The target is a Rap1a immunity protein domain-containing protein from a Gammaproteobacteria bacterium.

Target sequence: MRTALLLISLFFWSVGVDAQERPQVWDYGVKECRSFLAAFDGWESGVESGIAEYLRYRGWLSGLVTGLSLATDMDVLQGVEPDGALRRIRIYCDERPDDDYFTAVMNLMKQLNPPEN

Starting antibody Fv: VH: DVQLQESGPSLVKPSQTLSLTCSVTGDSLTSKAISWIRKFPGNRLEYMGYVRHADVTSYNPSLKSRISITRDTSKNQYYLDLNSVTTEDTATYYCANQSLEYWGQGTLVTVSA VL: DIVLTQSPATLSVTPGNSVSLSCRASQSVDNDLHWYQQKSHESPRLLIKFTNQRESGIPSRFSGSGSGTDFTLSINSVETEDFGMYFCQQDYSMTYTFGGGTKLEIK

Structure prediction before any mutation:
Amino acid sequence: MRTALLLISLFFWSVGVDAQERPQVWDYGVKECRSFLAAFDGWESGVESGIAEYLRYRGWLSGLVTGLSLATDMDVLQGVEPDGALRRIRIYCDERPDDDYFTAVMNLMKQLNPPEN
Amino acid sequence: DVQLQESGPSLVKPSQTLSLTCSVTGDSLTSKAISWIRKFPGNRLEYMGYVRHADVTSYNPSLKSRISITRDTSKNQYYLDLNSVTTEDTATYYCANQSLEYWGQGTLVTVSA
Amino acid sequence: DIVLTQSPATLSVTPGNSVSLSCRASQSVDNDLHWYQQKSHESPRLLIKFTNQRESGIPSRFSGSGSGTDFTLSINSVETEDFGMYFCQQDYSMTYTFGGGTKLEIK
């Protein structure tokens, strides 16, 4: 458990913005924050196409979290529900609309799983 | 680091429009979304709203009929307009980034006849 | 709107003693509760984000706890520089709200 938490923390801290250093990212993870924000806005306003797109971002997050949690034997969201995670990602994306969604998600993982003090 | 600074008049007459500017320096990508917050006499804080990329805004419902938040990205400036002010709008006004981690120094605006 | 009720309104303490400040939400805000310090003539300073995550540069004597509706900011061994106003803030809702504040003052 300690080793797994340390590895997650080190992984999150080592995932940089340099494309040559990050793993291959697929699907919704490569979309820009501005695209996620448009989906979020559509979901909040009840627009059917925005709701559908929001759910694709949530599904991508949920799949990644499931994989990471299985690999580390811990809840990498630290009890935050997926919609709560997306609210936090929205705040990140408001400030960094040009970052990709994967980067925003990794920033959240780093915040929820800080390195050992 | 991001630095924010509020500017504008310190005195506004009732029924006029309160207009303030937030000037942002440092990492302009980090500051693409700016929030406005005010602190009343008596230390009550109120979130007023924000503007972000594509000029998307969100306003506190209590202010929605009177507030406008806009931006000029070529100048890295963000603007607060509050219409039809009364003495109840006397407060210190702050701009901040969306996560409310970085705040300007604040500017006191008094609404008085 | 989500109402945040802070108590006590004023807390007098002798430096070196420990204190706890309370923030209660009118509905669950999960862990989306943050703590700020504001000293006279200064802007608010983020201390604790997401209930219990200390912001970079904040002394370890500050800590946060709670979840849902009941949250606590703890200050171990209060120092003279800690006196001032403390506010909780939620961003669970798109309409952010703040607590009424607790004034920490020297006894």

The site is largely helical and rich in charge, with basic R34, R87, R88 and R90, acidic D41, E44, D94 and E95, and nonpolar L37, I91 and L112. Binder residues are marked VH or VL and numbered sequentially along each chain, not by an antibody scheme; unmarked residues are the target's. Every structure, gain, loss and neutral result here is computed rather than measured. Each mutant is compared with the parent sequence, the best design up to that point.

What does VL D30S do to the interaction with the target? It is predicted to loosen it greatly. The CDR-L1 aspartate forms a salt bridge with R87, which a neutral serine cannot do. That loss may contribute, but the mutant has no reliable pose from which to read the cause. The parent sequence stays.

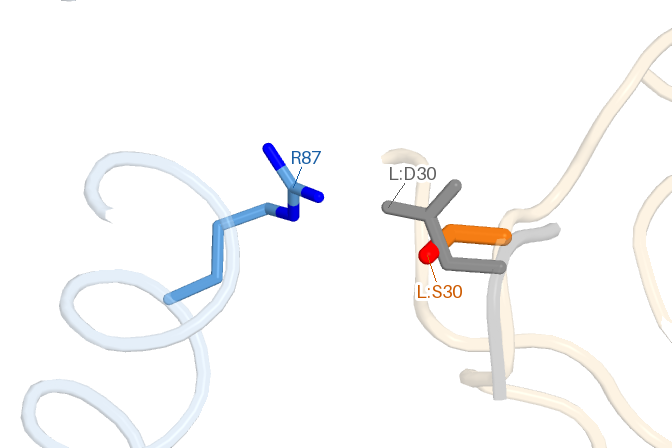
VL D30S beside R87, with the old side chain in gray, the new one in orange and the target in blue. Only one of the repeated predictions is pictured each time, with dashes for its possible hydrogen bonds; only those that persist from model to model count as bonds in the text.

Does VH H53Y/VL Y92D push affinity up or down? Sharply down, by the prediction. In the parent sequence, VH H53 in CDR-H2 rests against R34, L37 and P97, while VL Y92 in CDR-L3 lies against R87 and hydrogen-bonds to it through the backbone. The mutant cannot be placed with confidence, so neither edit can be singled out. Both are dropped.

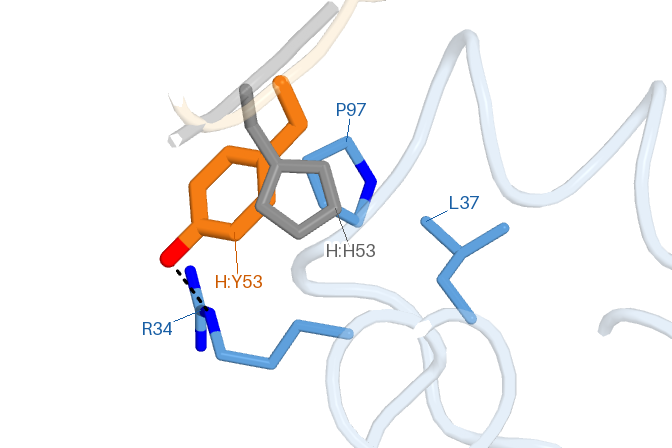
VH H53Y with target residues R34, L37 and P97.

If we swap in VL F50I, does the binder hold on any differently? Yes, it is predicted to hold on far better. The CDR-L2 phenylalanine packs against R88, whereas isoleucine reaches L112 as well. VL Q53 gives up its hydrogen bond to the Q111 backbone and settles against L112, VL D91 gains a salt bridge with R88, and VL Y92 loses its backbone bond to R87. A compact, branched hydrophobe seems to suit the leucine and may leave R88 freer to pair with an acid. This becomes the parent sequence.

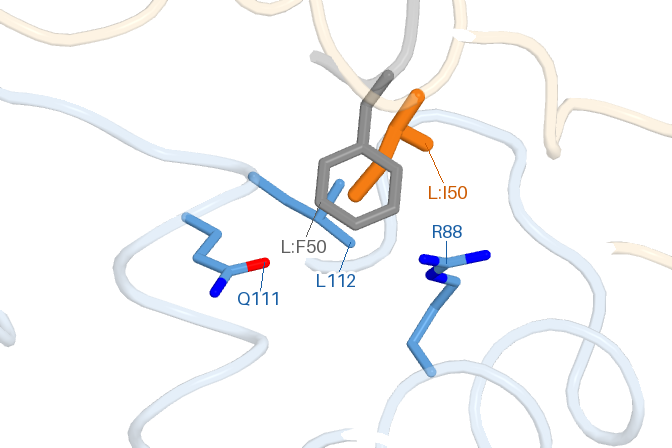
VL F50I with target residues R88, Q111 and L112.

Is VL D91S likely to hurt the interaction? Yes, the prediction is that it hurts badly. The CDR-L3 aspartate pairs with R88 and packs against I91; serine loses the salt bridge and only grazes I91. VH Q98 also slips off I91, and VL Q53 leaves L112 for the Q111 backbone again. The acid probably helps seat this whole region, and it is retained.

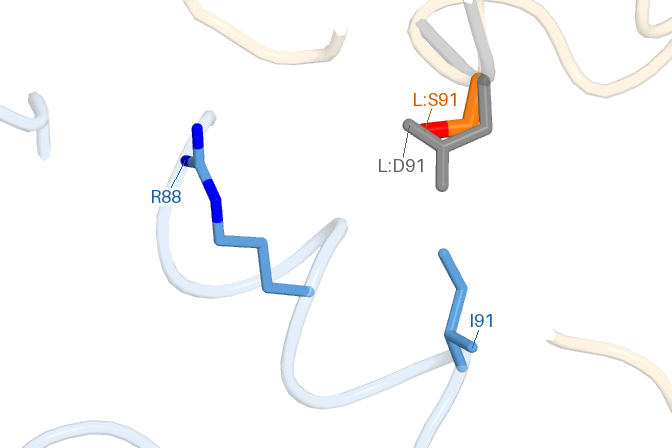
VL D91S with target residues R88 and I91.

Would VL Q53I/M94R be a step backward? No, it is a predicted step forward. At VL 94 in CDR-L3, methionine only packs against R90. Arginine keeps that contact and adds salt bridges with D41 and E44, which plausibly outweigh the nearby positive charge of R90. At VL 53, glutamine's packing on L112 gives way to light isoleucine contacts with Q111, L112 and P114. The edits are not tested separately, and both enter the parent sequence.

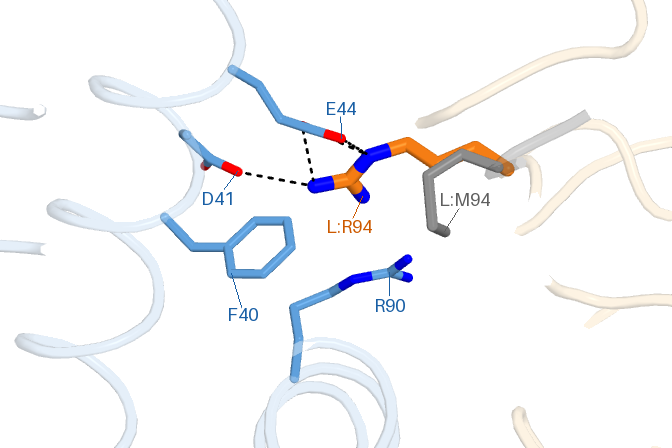
VL M94R with target residues F40, D41, E44 and R90.

What does VH L29D/S31I/V56K with VL N31Q do to the interaction? It tightens it, according to the model. VH 29 loses a faint touch on R96, while VH 31, already brushing E95, now brushes R96 too. VH K56 comes just within reach of D41, and VL Q31 skims G79 as well as V80. Such marginal contacts do not explain the gain, but all four edits are carried forward.

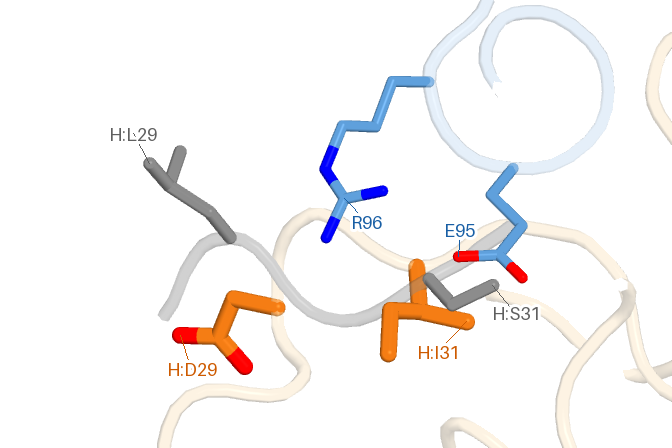
VH S31I and VH L29D with target residues E95 and R96.

In your view, does VH T30Y move affinity up or down? Neither direction, the model suggests. Threonine and tyrosine alike only graze E95 and R96 from CDR-H1, so the larger ring finds nothing new to grip. VH S99 loses its backbone hydrogen bond to E95 at no evident cost. The parent sequence is unchanged.

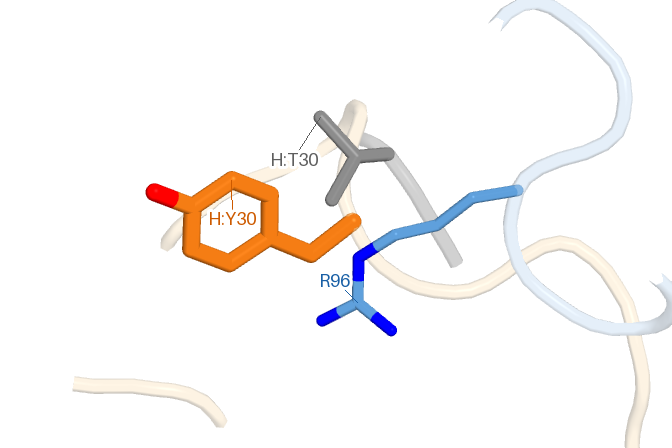
VH T30Y beside target residue R96.

With VH K32R swapped in, does the binder hold the target any differently? Not really; the computed hold is much as before. Both residues pack against P97 and form a backbone-to-backbone hydrogen bond with E95. That bond needs no particular side chain, which probably explains why either long, basic residue serves. Lysine stays.

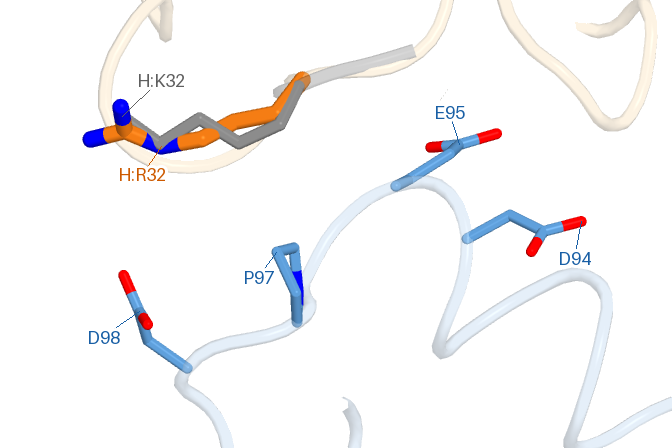
VH K32R with target residues D94, E95, P97 and D98.

Could you tell me whether VH A33G/Y50R with VL K49R/Y92F is likely to hurt? Yes, binding is expected to suffer. Glycine removes the methyl group that VH A33 sets against D94 and E95, and VH R50 puts a positive charge near R90, which tyrosine only skirted. VH H53 shifts from R34 to L37, and VH Q98 leaves I91. The VL edits preserve the hydrogen bond to Q111 and the packing on R87, so the VH pair looks more suspect, though neither is isolated. None is kept.

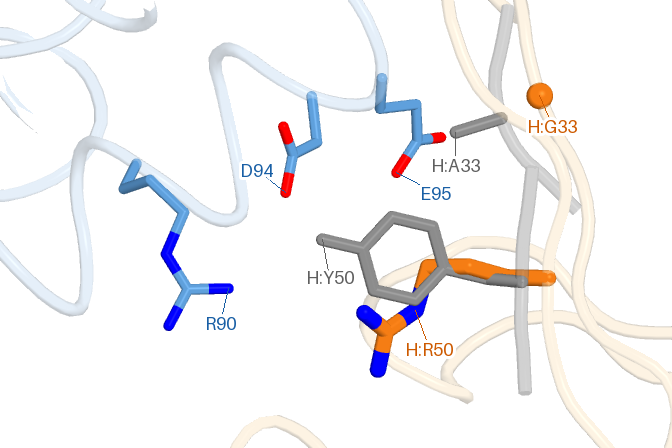
VH A33G and VH Y50R with target residues R90, D94 and E95.

Is VL H34E/I50T a step backward for this binder? Yes, predicted binding worsens. Glutamate turns the histidine's slight contact with R88 into a salt bridge, but the smaller, polar threonine exchanges firm packing on L112 for glancing contacts with R88 and L112. Since VL D32 and VL D91 already pair with R88, another acid may add too little to offset the lost hydrophobic contact. The parent sequence stands.

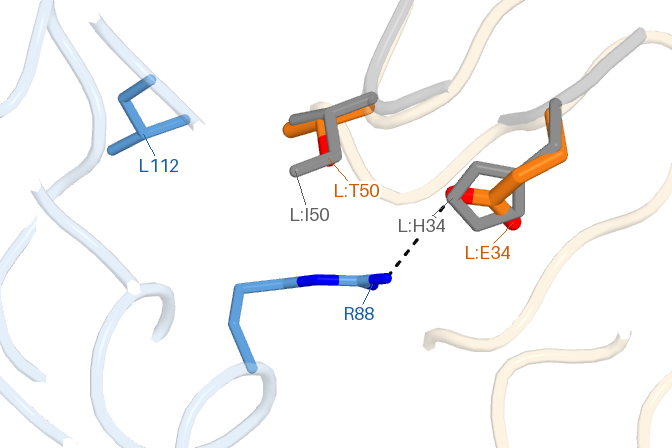
VL I50T and VL H34E with target residues R88 and L112.

What does VL D30F/K49R do to the interaction? Nothing notable; it is predicted to hold. Phenylalanine gives up the salt bridge and scarcely meets R87, while the framework arginine at VL 49 packs against Q111 in place of a hydrogen bond. VH A33 loses its contact with D94, and VH N97 and VH S99 lose some with E95. Despite the earlier result with serine, the VL 30 salt bridge appears dispensable in this setting. The mutant is not adopted.

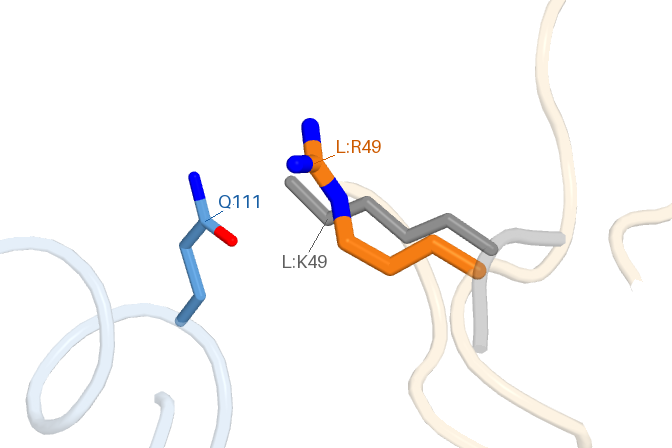
VL K49R beside target residue Q111.

Which way does VH I31Y/S99Y with VL I50Y/R94Y push affinity? Far down, in the prediction. VH Y31 remains peripheral, while VH Y99 makes new contacts with I91 and the target's Y92. However, VL Y50 sits on R88 instead of L112, and VL Y94 hydrogen-bonds to R90 but gives up the salt bridges with D41 and E44. VL D32 and VL D91 both lose their pairing with R88, and VH K32 its backbone bond to E95. Added aromatic surface seems a poor trade for these charge pairs, and the set is discarded.

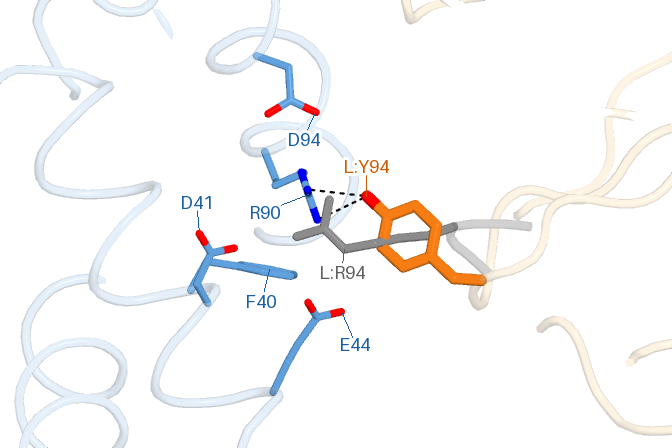
VL R94Y with target residues F40, D41, E44, R90 and D94.

If we swap in VH Q98L, does the hold change? Not really; it is modelled as about the same. The CDR-H3 glutamine packs against I91, D94 and E95 and hydrogen-bonds to D94. Leucine keeps only the packing on D94 and the backbone bond to E95. Among other small shifts, VL R94 gains a salt bridge with the target's D94, which may compensate. Glutamine remains.

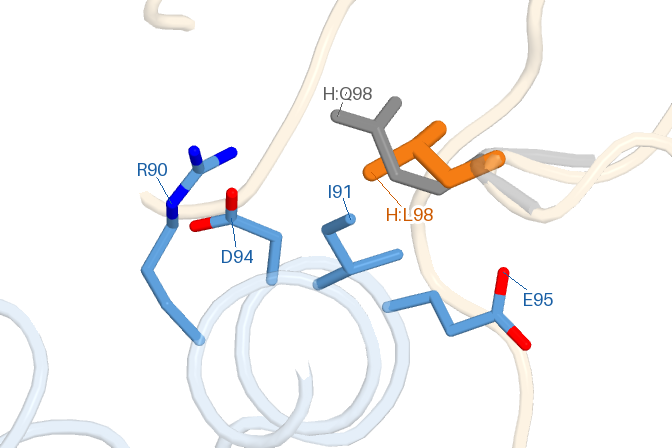
VH Q98L with target residues R90, I91, D94 and E95.

Is VH I31D/Y50S/R52F with VL I50W likely to hurt the interaction? Yes, a weaker interaction is predicted. VH D31 gains a salt bridge with R34, and VL W50 spreads over R88, L108, Q111 and L112. Against that, VH F52 still touches D94 but lacks the arginine's salt bridges with D41 and D94, and VH S50 falls out of contact. VH K32 leaves E95 and P97, and VH H53 loses its hydrogen bond to R34. The VH losses plausibly outweigh the gains, and the parent sequence stays.

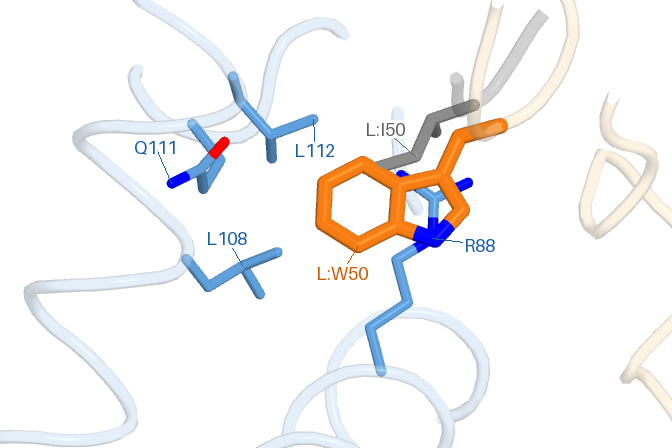
VL I50W with target residues R88, L108, Q111 and L112.

Would VH S99G/VL D91Y be a step backward? Yes, computed binding declines. Glycine preserves the serine's backbone bond to E95. Tyrosine packs against R88 and I91 but forms no salt bridge, and VL D32 loses its own with R88, although VL H34 picks up a hydrogen bond there. Taken with VL D91S, this suggests that the position needs its negative charge. Neither edit is kept.

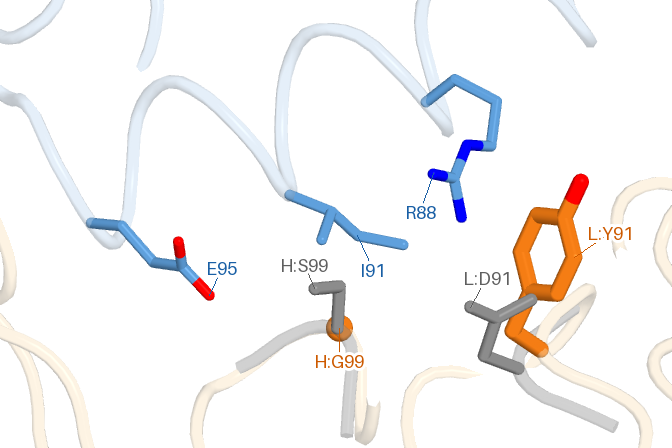
VL D91Y and VH S99G with target residues R88, I91 and E95.

What does VH A33P/Y50F/R52D with VL R94L do to the interaction? It is predicted to loosen it severely. VH P33 packs on D94 and E95 as alanine does, and VH F50 loses only faint contacts. But VH D52 replaces the salt bridges to D41 and D94 with a like charge beside D94, and VL L94 keeps R90 while abandoning D41 and E44. VH K32 also leaves E95 and P97, and the bond from VH H53 to R34 goes. Removing both arginines from this acidic patch is the likeliest cause, and the mutant is set aside.

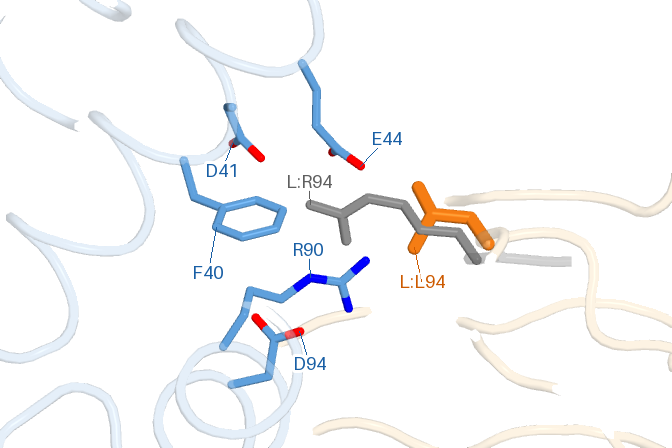
VL R94L with target residues F40, D41, E44, R90 and D94.

The best design overall carries VH L29D/S31I/V56K and VL N31Q/F50I/Q53I/M94R. It has a confidently modelled interface and is predicted to bind far better than the starting Fv.

Final sequence: VH: DVQLQESGPSLVKPSQTLSLTCSVTGDSDTIKAISWIRKFPGNRLEYMGYVRHADKTSYNPSLKSRISITRDTSKNQYYLDLNSVTTEDTATYYCANQSLEYWGQGTLVTVSA VL: DIVLTQSPATLSVTPGNSVSLSCRASQSVDQDLHWYQQKSHESPRLLIKITNIRESGIPSRFSGSGSGTDFTLSINSVETEDFGMYFCQQDYSRTYTFGGGTKLEIK

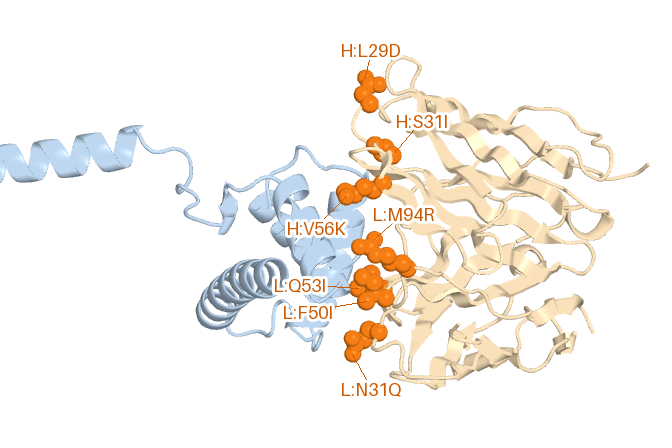
The whole final complex, with the target in pale blue, the binder in pale orange and the side chains that differ from the start as orange spheres.

For this target, the predictions favor matched charges with a small hydrophobic contact alongside. The acidic patch of D41, E44 and D94 suits arginines at VH 52 and VL 94, though the evidence comes from combined edits. R88 wants an aspartate at VL 91, supported by VL D32, which also pairs with R87; the value of VL D30 appears to depend on context. L112 suits a compact aliphatic side chain at VL 50, joined in the final model by VL I53.

Around D94, E95 and P97, VH K32, VH A33 and VH residues 97 to 99 supply packing and hydrogen bonds, often through the backbone, while VH H53 holds R34. VH 30, VH 32 and VH 98 each tolerate the substitution tried. The predictions argue against neutralizing VL 91, removing the arginines that face the acidic patch, placing an acid beside D94, or putting an aromatic or small polar residue at VL 50. New contacts elsewhere do not appear to make up for losing the salt bridges to R88 or the acidic patch.